The surface in question is one face of a helix and the neighboring strands of the cell division protein ZapA, from Betaproteobacteria. The binder is an antibody Fv.

Target sequence: MKNLDITIMGRDFRIACPEQEEASLMMAVDLLDGRIESIKRDGKVVGADRIAIMAALNIAHEMLSMKMSGTDVGMTEFRQRLLHMQEVIDQAMLEQNRLF

Starting design: VH: QVQLQQSDAELVKPGASVKISCKASGYEFTSREMHWAKQKPEQGLEWIGYIDPKKGTTKYNEKFKGKATLTADKSSSTAYMQLNSLTSEDSAVYFCKRGLLYHWGQGTTLTVSS VL: DIQMTQSPASLSVSVGETVTITCRASENIKNLLAWYQQKQGKSPQLLVYAASRLADGVPSRFSGSGSGTQYSLKINSLQSEDFGSYYCQHLLNTPLTFGGGTRLEIK

Backbone model:
């Protein structure tokens, strides 16, 4: 196990990681950076928490889309589920803002 | 936008030293390692090393130890590579690169000539 | 240090042809491999990461494959804008060595 110091969106994290997974984790960090940069550039999402959640959702969507590639029917159903998950996340974010 | 702006081309004499800069903007400078690579004309790329701008720690390709020194200035968001004891073998284009995948500087051409 | 052997060193082909470029690593690099395209006078641009994943904005005629020590970049239906140099790089551990490059020329 190795401790990695990582900065994401200006926040510092110390993550325990098996040494053989360090390179793939650092590649994942670069990938996440790219999604965050794209969402910020778009300007449609405001707030650090919302940007991070949308980046994670986009990455999860891409991962699930690759598993479902090769079926046209699956893409329609997946898209509807993704839109629903996005609604649930938006509601959770609204509830969080009310508490503060 | 992430941008890496490198210093202008250099023409220097053998035996001299040169310091190439890479000014970063559009992201938190200390959040990612800055890597450097060498490319001789019509030849491949060689990885030189990196610096972690937050801690100042470095890692070098053994081939470039003693040749290259990597530093970073947090206040100016600028990474530097100094090359010492220059010879014609050091004539190349040098690139800075943020992290592992995406962002490269535009390159700095170094010509070592008598 | 992990050696990256890239072939061919150069290739002259016509528009519309299919091209395969290979990289062999001296040890298992666990799919931690990137492919770059470099136009003359420009910086390298990422095409493929993690051996098989296309970078954003890269045309689907490009594809990466392989595992362990053997990796390939394939270009289907070559276009005139695809000429230039191509490099692989492993990202497993330092030094992060590059392949020797492949210069792709239009016949």

Binder residues are marked HC (heavy chain) or LC (light chain) and numbered sequentially along each chain; unmarked residues belong to ZapA. Every structure here, and every gain, loss or lack of change, is computed rather than measured. Each mutant is made from the current lead and compared with it, beginning with the starting design, which the model cannot place reliably on ZapA.

What do HC G99->T and HC L101->Y do in CDR-H3, where neither old residue has known contacts?

Prediction: The mutant is less likely to bind, by the model. Its placement is also uncertain, so contacts offer no explanation.

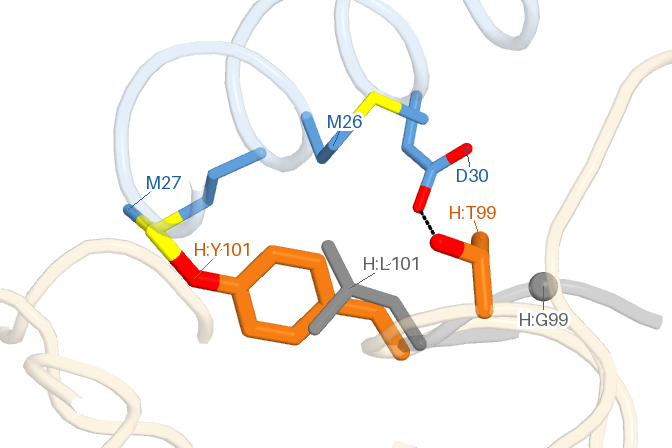
HC G99->T and HC L101->Y appear with M26, M27 and D30, with old side chains gray, new ones orange and target residues blue. Throughout, dashed lines are the polar contacts of just the one model drawn; the text follows the consensus of the predictions, so the two can differ.

What if HC L101->Y is paired with LC Y49->F, at a framework position also without known contacts?

Prediction: The pair is expected to hurt. It adds an aromatic ring to CDR-H3 and removes a framework hydroxyl, but no dependable structure shows why that matters.

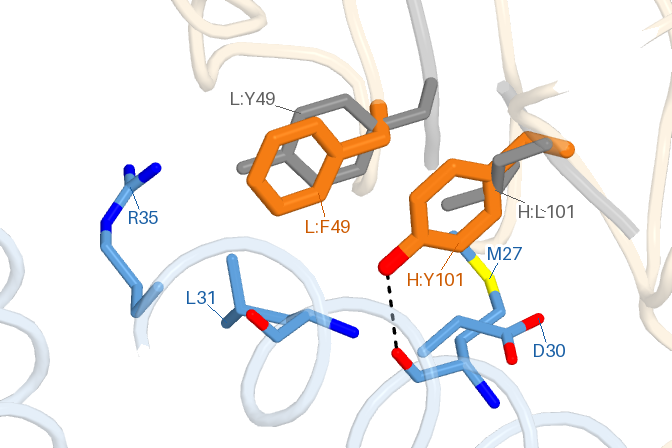
HC L101->Y and LC Y49->F appear with M27, D30, L31 and R35.

How do LC K30->Y in CDR-L1 and LC N93->S in CDR-L3 fare, again with no established contacts?

Prediction: A weaker binder is expected, for reasons the still unsettled pose cannot reveal. The starting design remains the current lead.

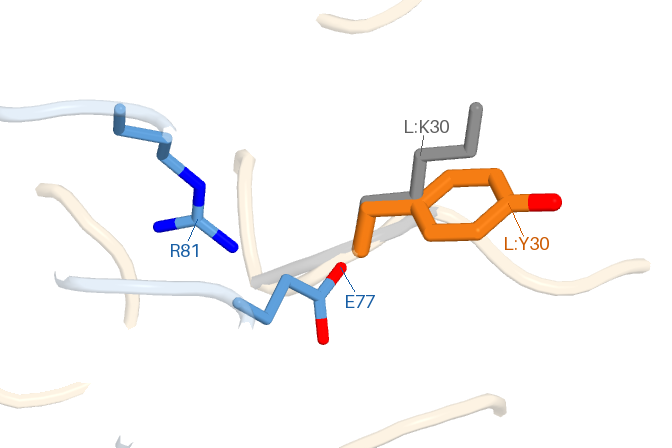
LC K30->Y appears with E77 and R81, the earlier binder overlaid on the mutant's pose.

What follows from HC R98->K in CDR-H3 and LC R53->N in CDR-L2, replacing arginines with no known partners?

Prediction: This mutant is more likely to bind, by the model, and becomes the current lead. A credible pose emerges, with HC K98 forming a salt bridge to D33 and LC N53 grazing M66. The charge pair plausibly anchors the loop to the helix, though neither edit is tested alone.

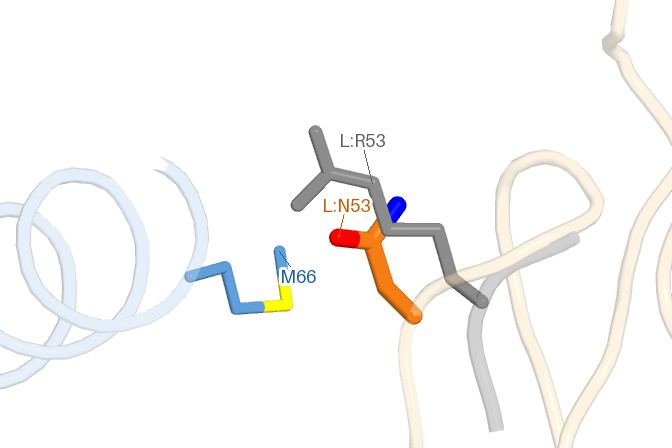
LC R53->N appears with M66.

HC G99 brushes D30, HC L100 rests on M26 and D30 with a backbone hydrogen bond to D30, and LC K30 grazes Q20. What do HC G99->F, HC L100->M and LC K30->N do?

Prediction: The mutant is expected to be a far stronger binder, and all three edits carry forward. HC F99 lies against M26, V29 and D30, HC M100 keeps M26 and the backbone bond, and LC N30 has no lasting contact. HC K98 gains a salt bridge to E37 and HC Y102 meets D30, while HC R32 loses its bridge to D30 and HC K54 its hydrogen bond to T7. Covering hydrophobic helix surface with a phenyl ring is a likely benefit, but the credit belongs to the set.

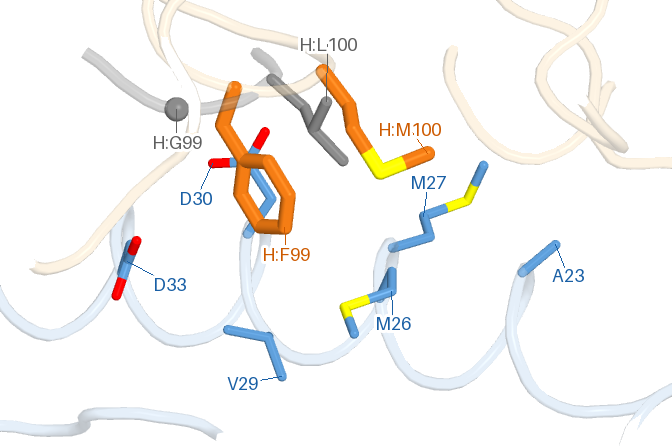
HC G99->F and HC L100->M appear with M26, M27, V29 and D30.

With HC F99 on M26, V29 and D30, and LC Y49 on L31, what comes of HC F99->Y and LC Y49->I?

Prediction: These edits are expected to hurt. HC Y99 keeps the same neighbors and LC I49 reaches M27 as well as L31, but HC K55 loses its salt bridge to D5. The added hydroxyl may suit this largely nonpolar patch poorly, although the local contacts show no clear fault.

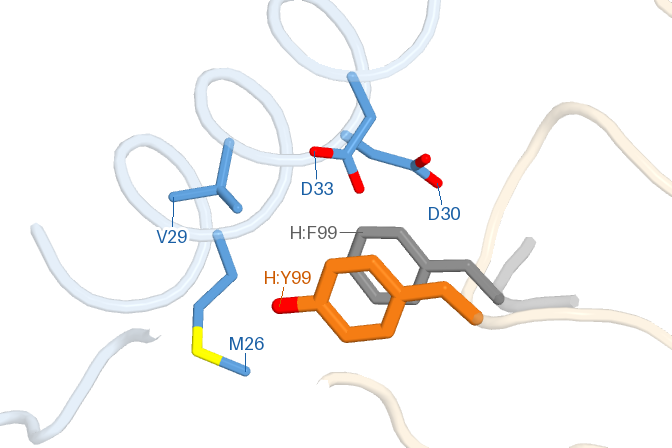
HC F99->Y appears with M26, V29, D30 and D33.

HC L101 touches D30 and L31 and bonds to D30 through its backbone, while LC D56 in CDR-L2 has no regular partner. What if HC F99->Y comes with HC L101->V and LC D56->Q?

Prediction: Binding is far less likely, by the model, and the Fv has no reliable placement. Shorter, beta-branched valine may fit the helix poorly, but the other edits could contribute.

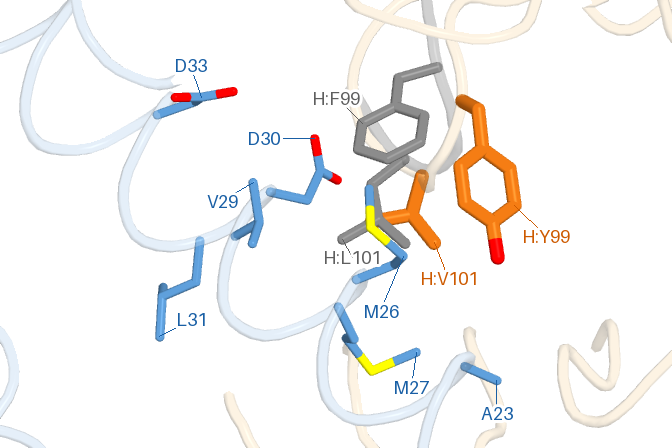
HC F99->Y and HC L101->V appear with M26, V29, D30 and L31.

In CDR-L3, LC L92 skims A23 and LC L96 makes no consistent contact. How do LC L92->I and LC L96->W fare?

Prediction: They are expected to help, and both enter the current lead. LC I92 still only skims A23, whereas LC W96 reaches M26, and HC M100 and HC L101 now settle against M27. The larger indole probably fills space around the target's methionines, though its effect is not isolated.

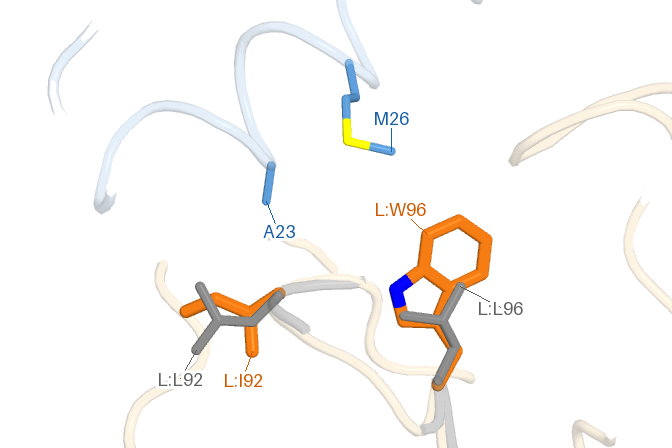
LC L92->I and LC L96->W appear with A23 and M26.

HC Y102 in CDR-H3 covers D30, L31 and G34, and LC Y49 meets L31. What about HC Y102->R with LC Y49->L?

Prediction: The mutant is expected to be a weaker binder. HC R102 forms a salt bridge with D30, LC L49 touches M27 and L31, and LC L32 gains S24. However, HC M100 and HC L101 lose M27, and HC M100 loses its backbone bond to D30. The new charge pair apparently cannot repay the disturbed loop fit.

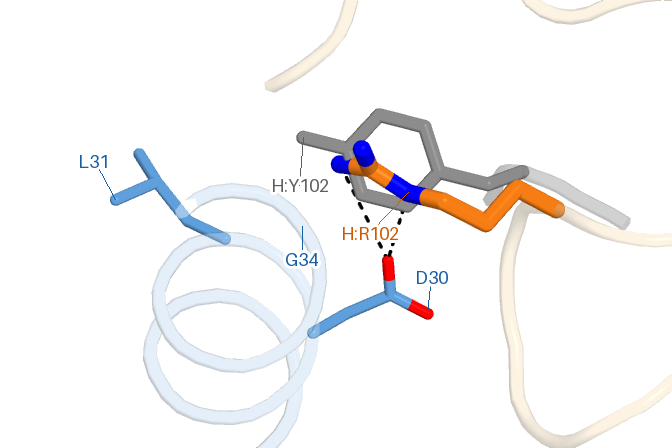
HC Y102->R appears with D30, L31 and G34.

In the current lead, salt bridges join HC K54 in CDR-H2 to D12, and LC D56 to R35. What do HC K54->R and LC D56->E change?

Prediction: Binding is about equally likely, by the model, and the current lead stays. Both bridges disappear: HC R54 brushes D5 and T7, and LC E56 hydrogen-bonds to S38. These outlying charge pairs may therefore contribute little.

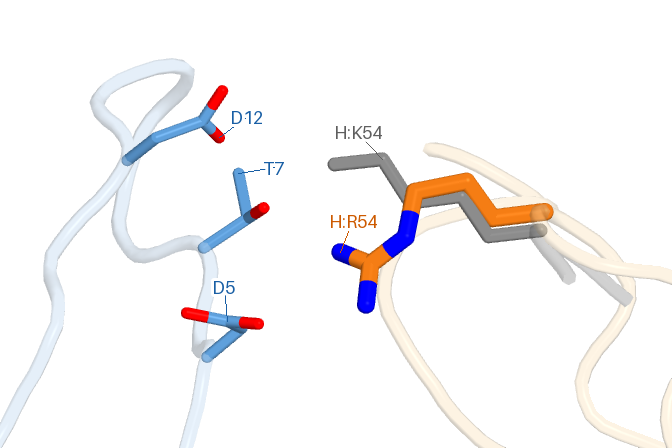
HC K54->R appears with D5, T7 and D12.

HC E28 in CDR-H1 has no stable contact, HC F99 covers M26, V29 and D30, and HC M100 touches M26 and M27 while bonding to D30. What results from HC E28->D, HC F99->G and HC M100->P?

Prediction: A far weaker binder is expected, with no trustworthy pose. Glycine removes the ring, and proline restricts the loop and lacks a backbone NH to donate; either could undo the fit.

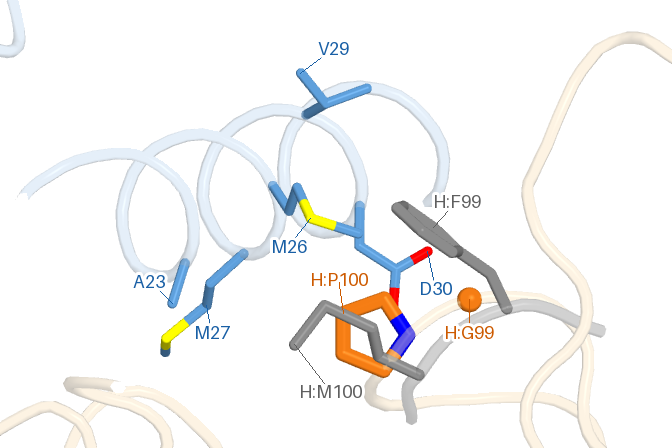
HC F99->G and HC M100->P appear with M26, M27, V29 and D30.

HC M100 sits on M26 and M27, HC L101 on M27, D30 and L31, and LC L32 of CDR-L1 on A23 and M27. How do HC M100->F, HC L101->M and LC L32->R fare?

Prediction: They are expected to hurt greatly, and the placement becomes uncertain. All three positions border M27, so altered shapes or a charge beside that nonpolar side chain might be responsible.

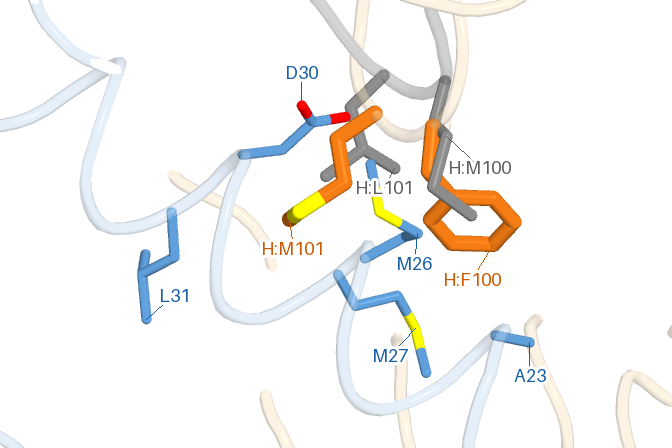
HC M100->F and HC L101->M appear with M26, M27, D30 and L31.

HC K98 pairs with D33 and E37, HC M100 meets M26 and M27, and LC I92 grazes A23. What do HC K98->R, HC M100->F and LC I92->L do?

Prediction: By the model, this mutant is much less likely to bind. Like every design here with HC R98, it lacks a convincing pose, suggesting that positive charge alone is insufficient there. The rigid ring of HC F100 is another suspect.

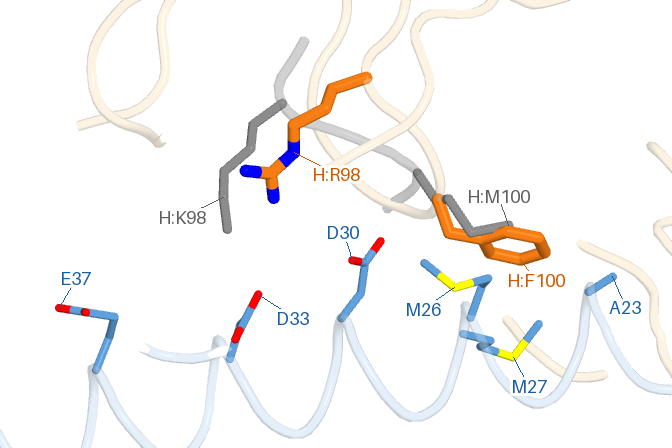
HC K98->R and HC M100->F appear with M26, M27, D33 and E37.

HC L101 lies on M27, D30 and L31, sharing L31 with LC Y49. What happens with HC L101->Y and LC Y49->W?

Prediction: The mutant is expected to be a much weaker binder, and it cannot be placed with confidence. Enlarging both residues may crowd L31.

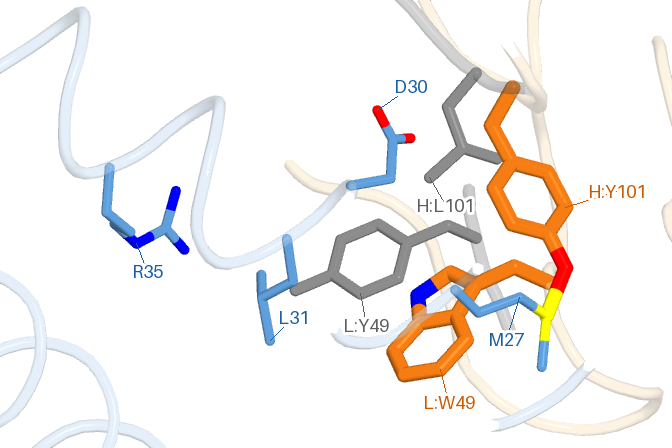
HC L101->Y and LC Y49->W appear with M27, D30, L31 and R35.

HC R32 in CDR-H1 bonds to the T7 backbone and pairs with D33, while HC F99 covers M26, V29 and D30. What follows from HC R32->G and HC F99->P?

Prediction: Binding becomes far less likely, by the model. The Fv sits differently, with HC G32 making no persistent contact and HC P99 just brushing V46. Removing a polar anchor and an aromatic one together probably costs the original pose.

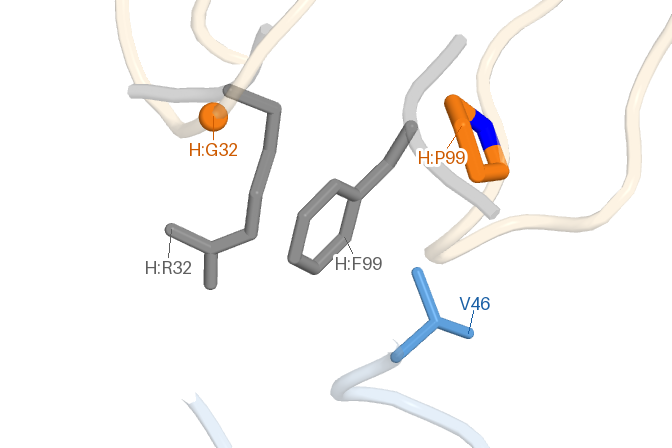
HC R32->G and HC F99->P appear with V46, the earlier binder overlaid on the mutant's pose.

HC M100 contacts M26, M27 and D30, and LC W96 leans on M26. What do HC M100->T and LC W96->Y bring?

Prediction: They are expected to hurt severely. HC T100 keeps M26 and the backbone bond and adds a hydrogen bond to D30, but loses M27; LC Y96 only skims E22. The pose shifts: HC S31 and HC R32 lose their hold on T7, HC R32 moves onto M26 and D30, HC K98 loses D33, and HC E33 nears the like-charged E22. An extra hydrogen bond seems a poor trade for hydrophobic coverage.

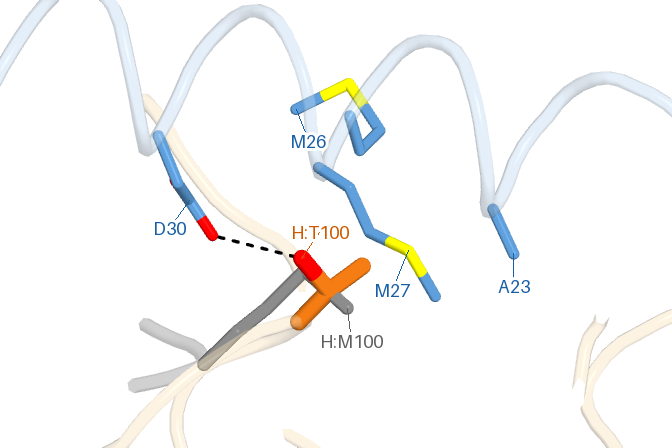
HC M100->T appears with A23, M26, M27 and D30.

The best design overall carries HC R98->K, HC G99->F, HC L100->M, LC K30->N, LC R53->N, LC L92->I and LC L96->W. It is expected to be a far stronger binder than the start, with moderate confidence in its modelled interface.

Final design: VH: QVQLQQSDAELVKPGASVKISCKASGYEFTSREMHWAKQKPEQGLEWIGYIDPKKGTTKYNEKFKGKATLTADKSSSTAYMQLNSLTSEDSAVYFCKKFMLYHWGQGTTLTVSS VL: DIQMTQSPASLSVSVGETVTITCRASENINNLLAWYQQKQGKSPQLLVYAASNLADGVPSRFSGSGSGTQYSLKINSLQSEDFGSYYCQHLINTPWTFGGGTRLEIK

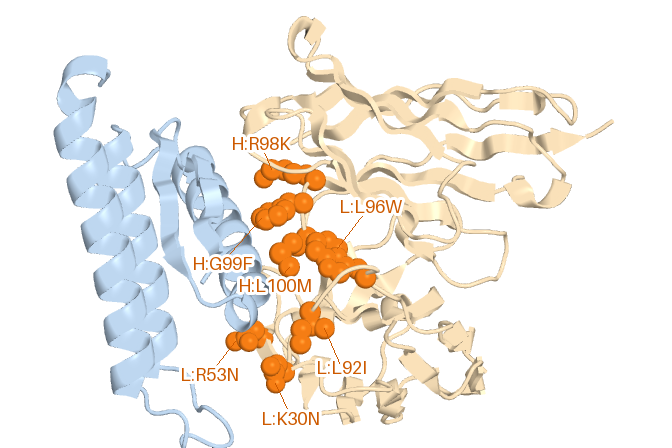
The whole complex shows ZapA in pale blue and the binder in pale orange, with side chains changed from the start as orange spheres.

The predictions favor a binder that lays CDR-H3 along the helix, covering M26, M27, V29 and L31. The preferred set is a phenyl ring at HC 99, flexible methionine at HC 100, leucine at HC 101 and tyrosine at HC 102, with the backbone at HC 100 and HC 101 bonding to D30. LC L32, LC Y49, LC L91 and LC W96 complete the hydrophobic cover. Beside it, HC K98 supplies positive charge for D33 and E37, as HC R32 does for D33, while the salt bridges from HC 54 and LC 56 look replaceable.

Because edits come in groups, the cautions are inferences: the predictions disfavor proline in this loop, arginine at HC 98, replacing HC L101 or LC Y49, and trading close nonpolar fit for an added charge or hydrogen bond.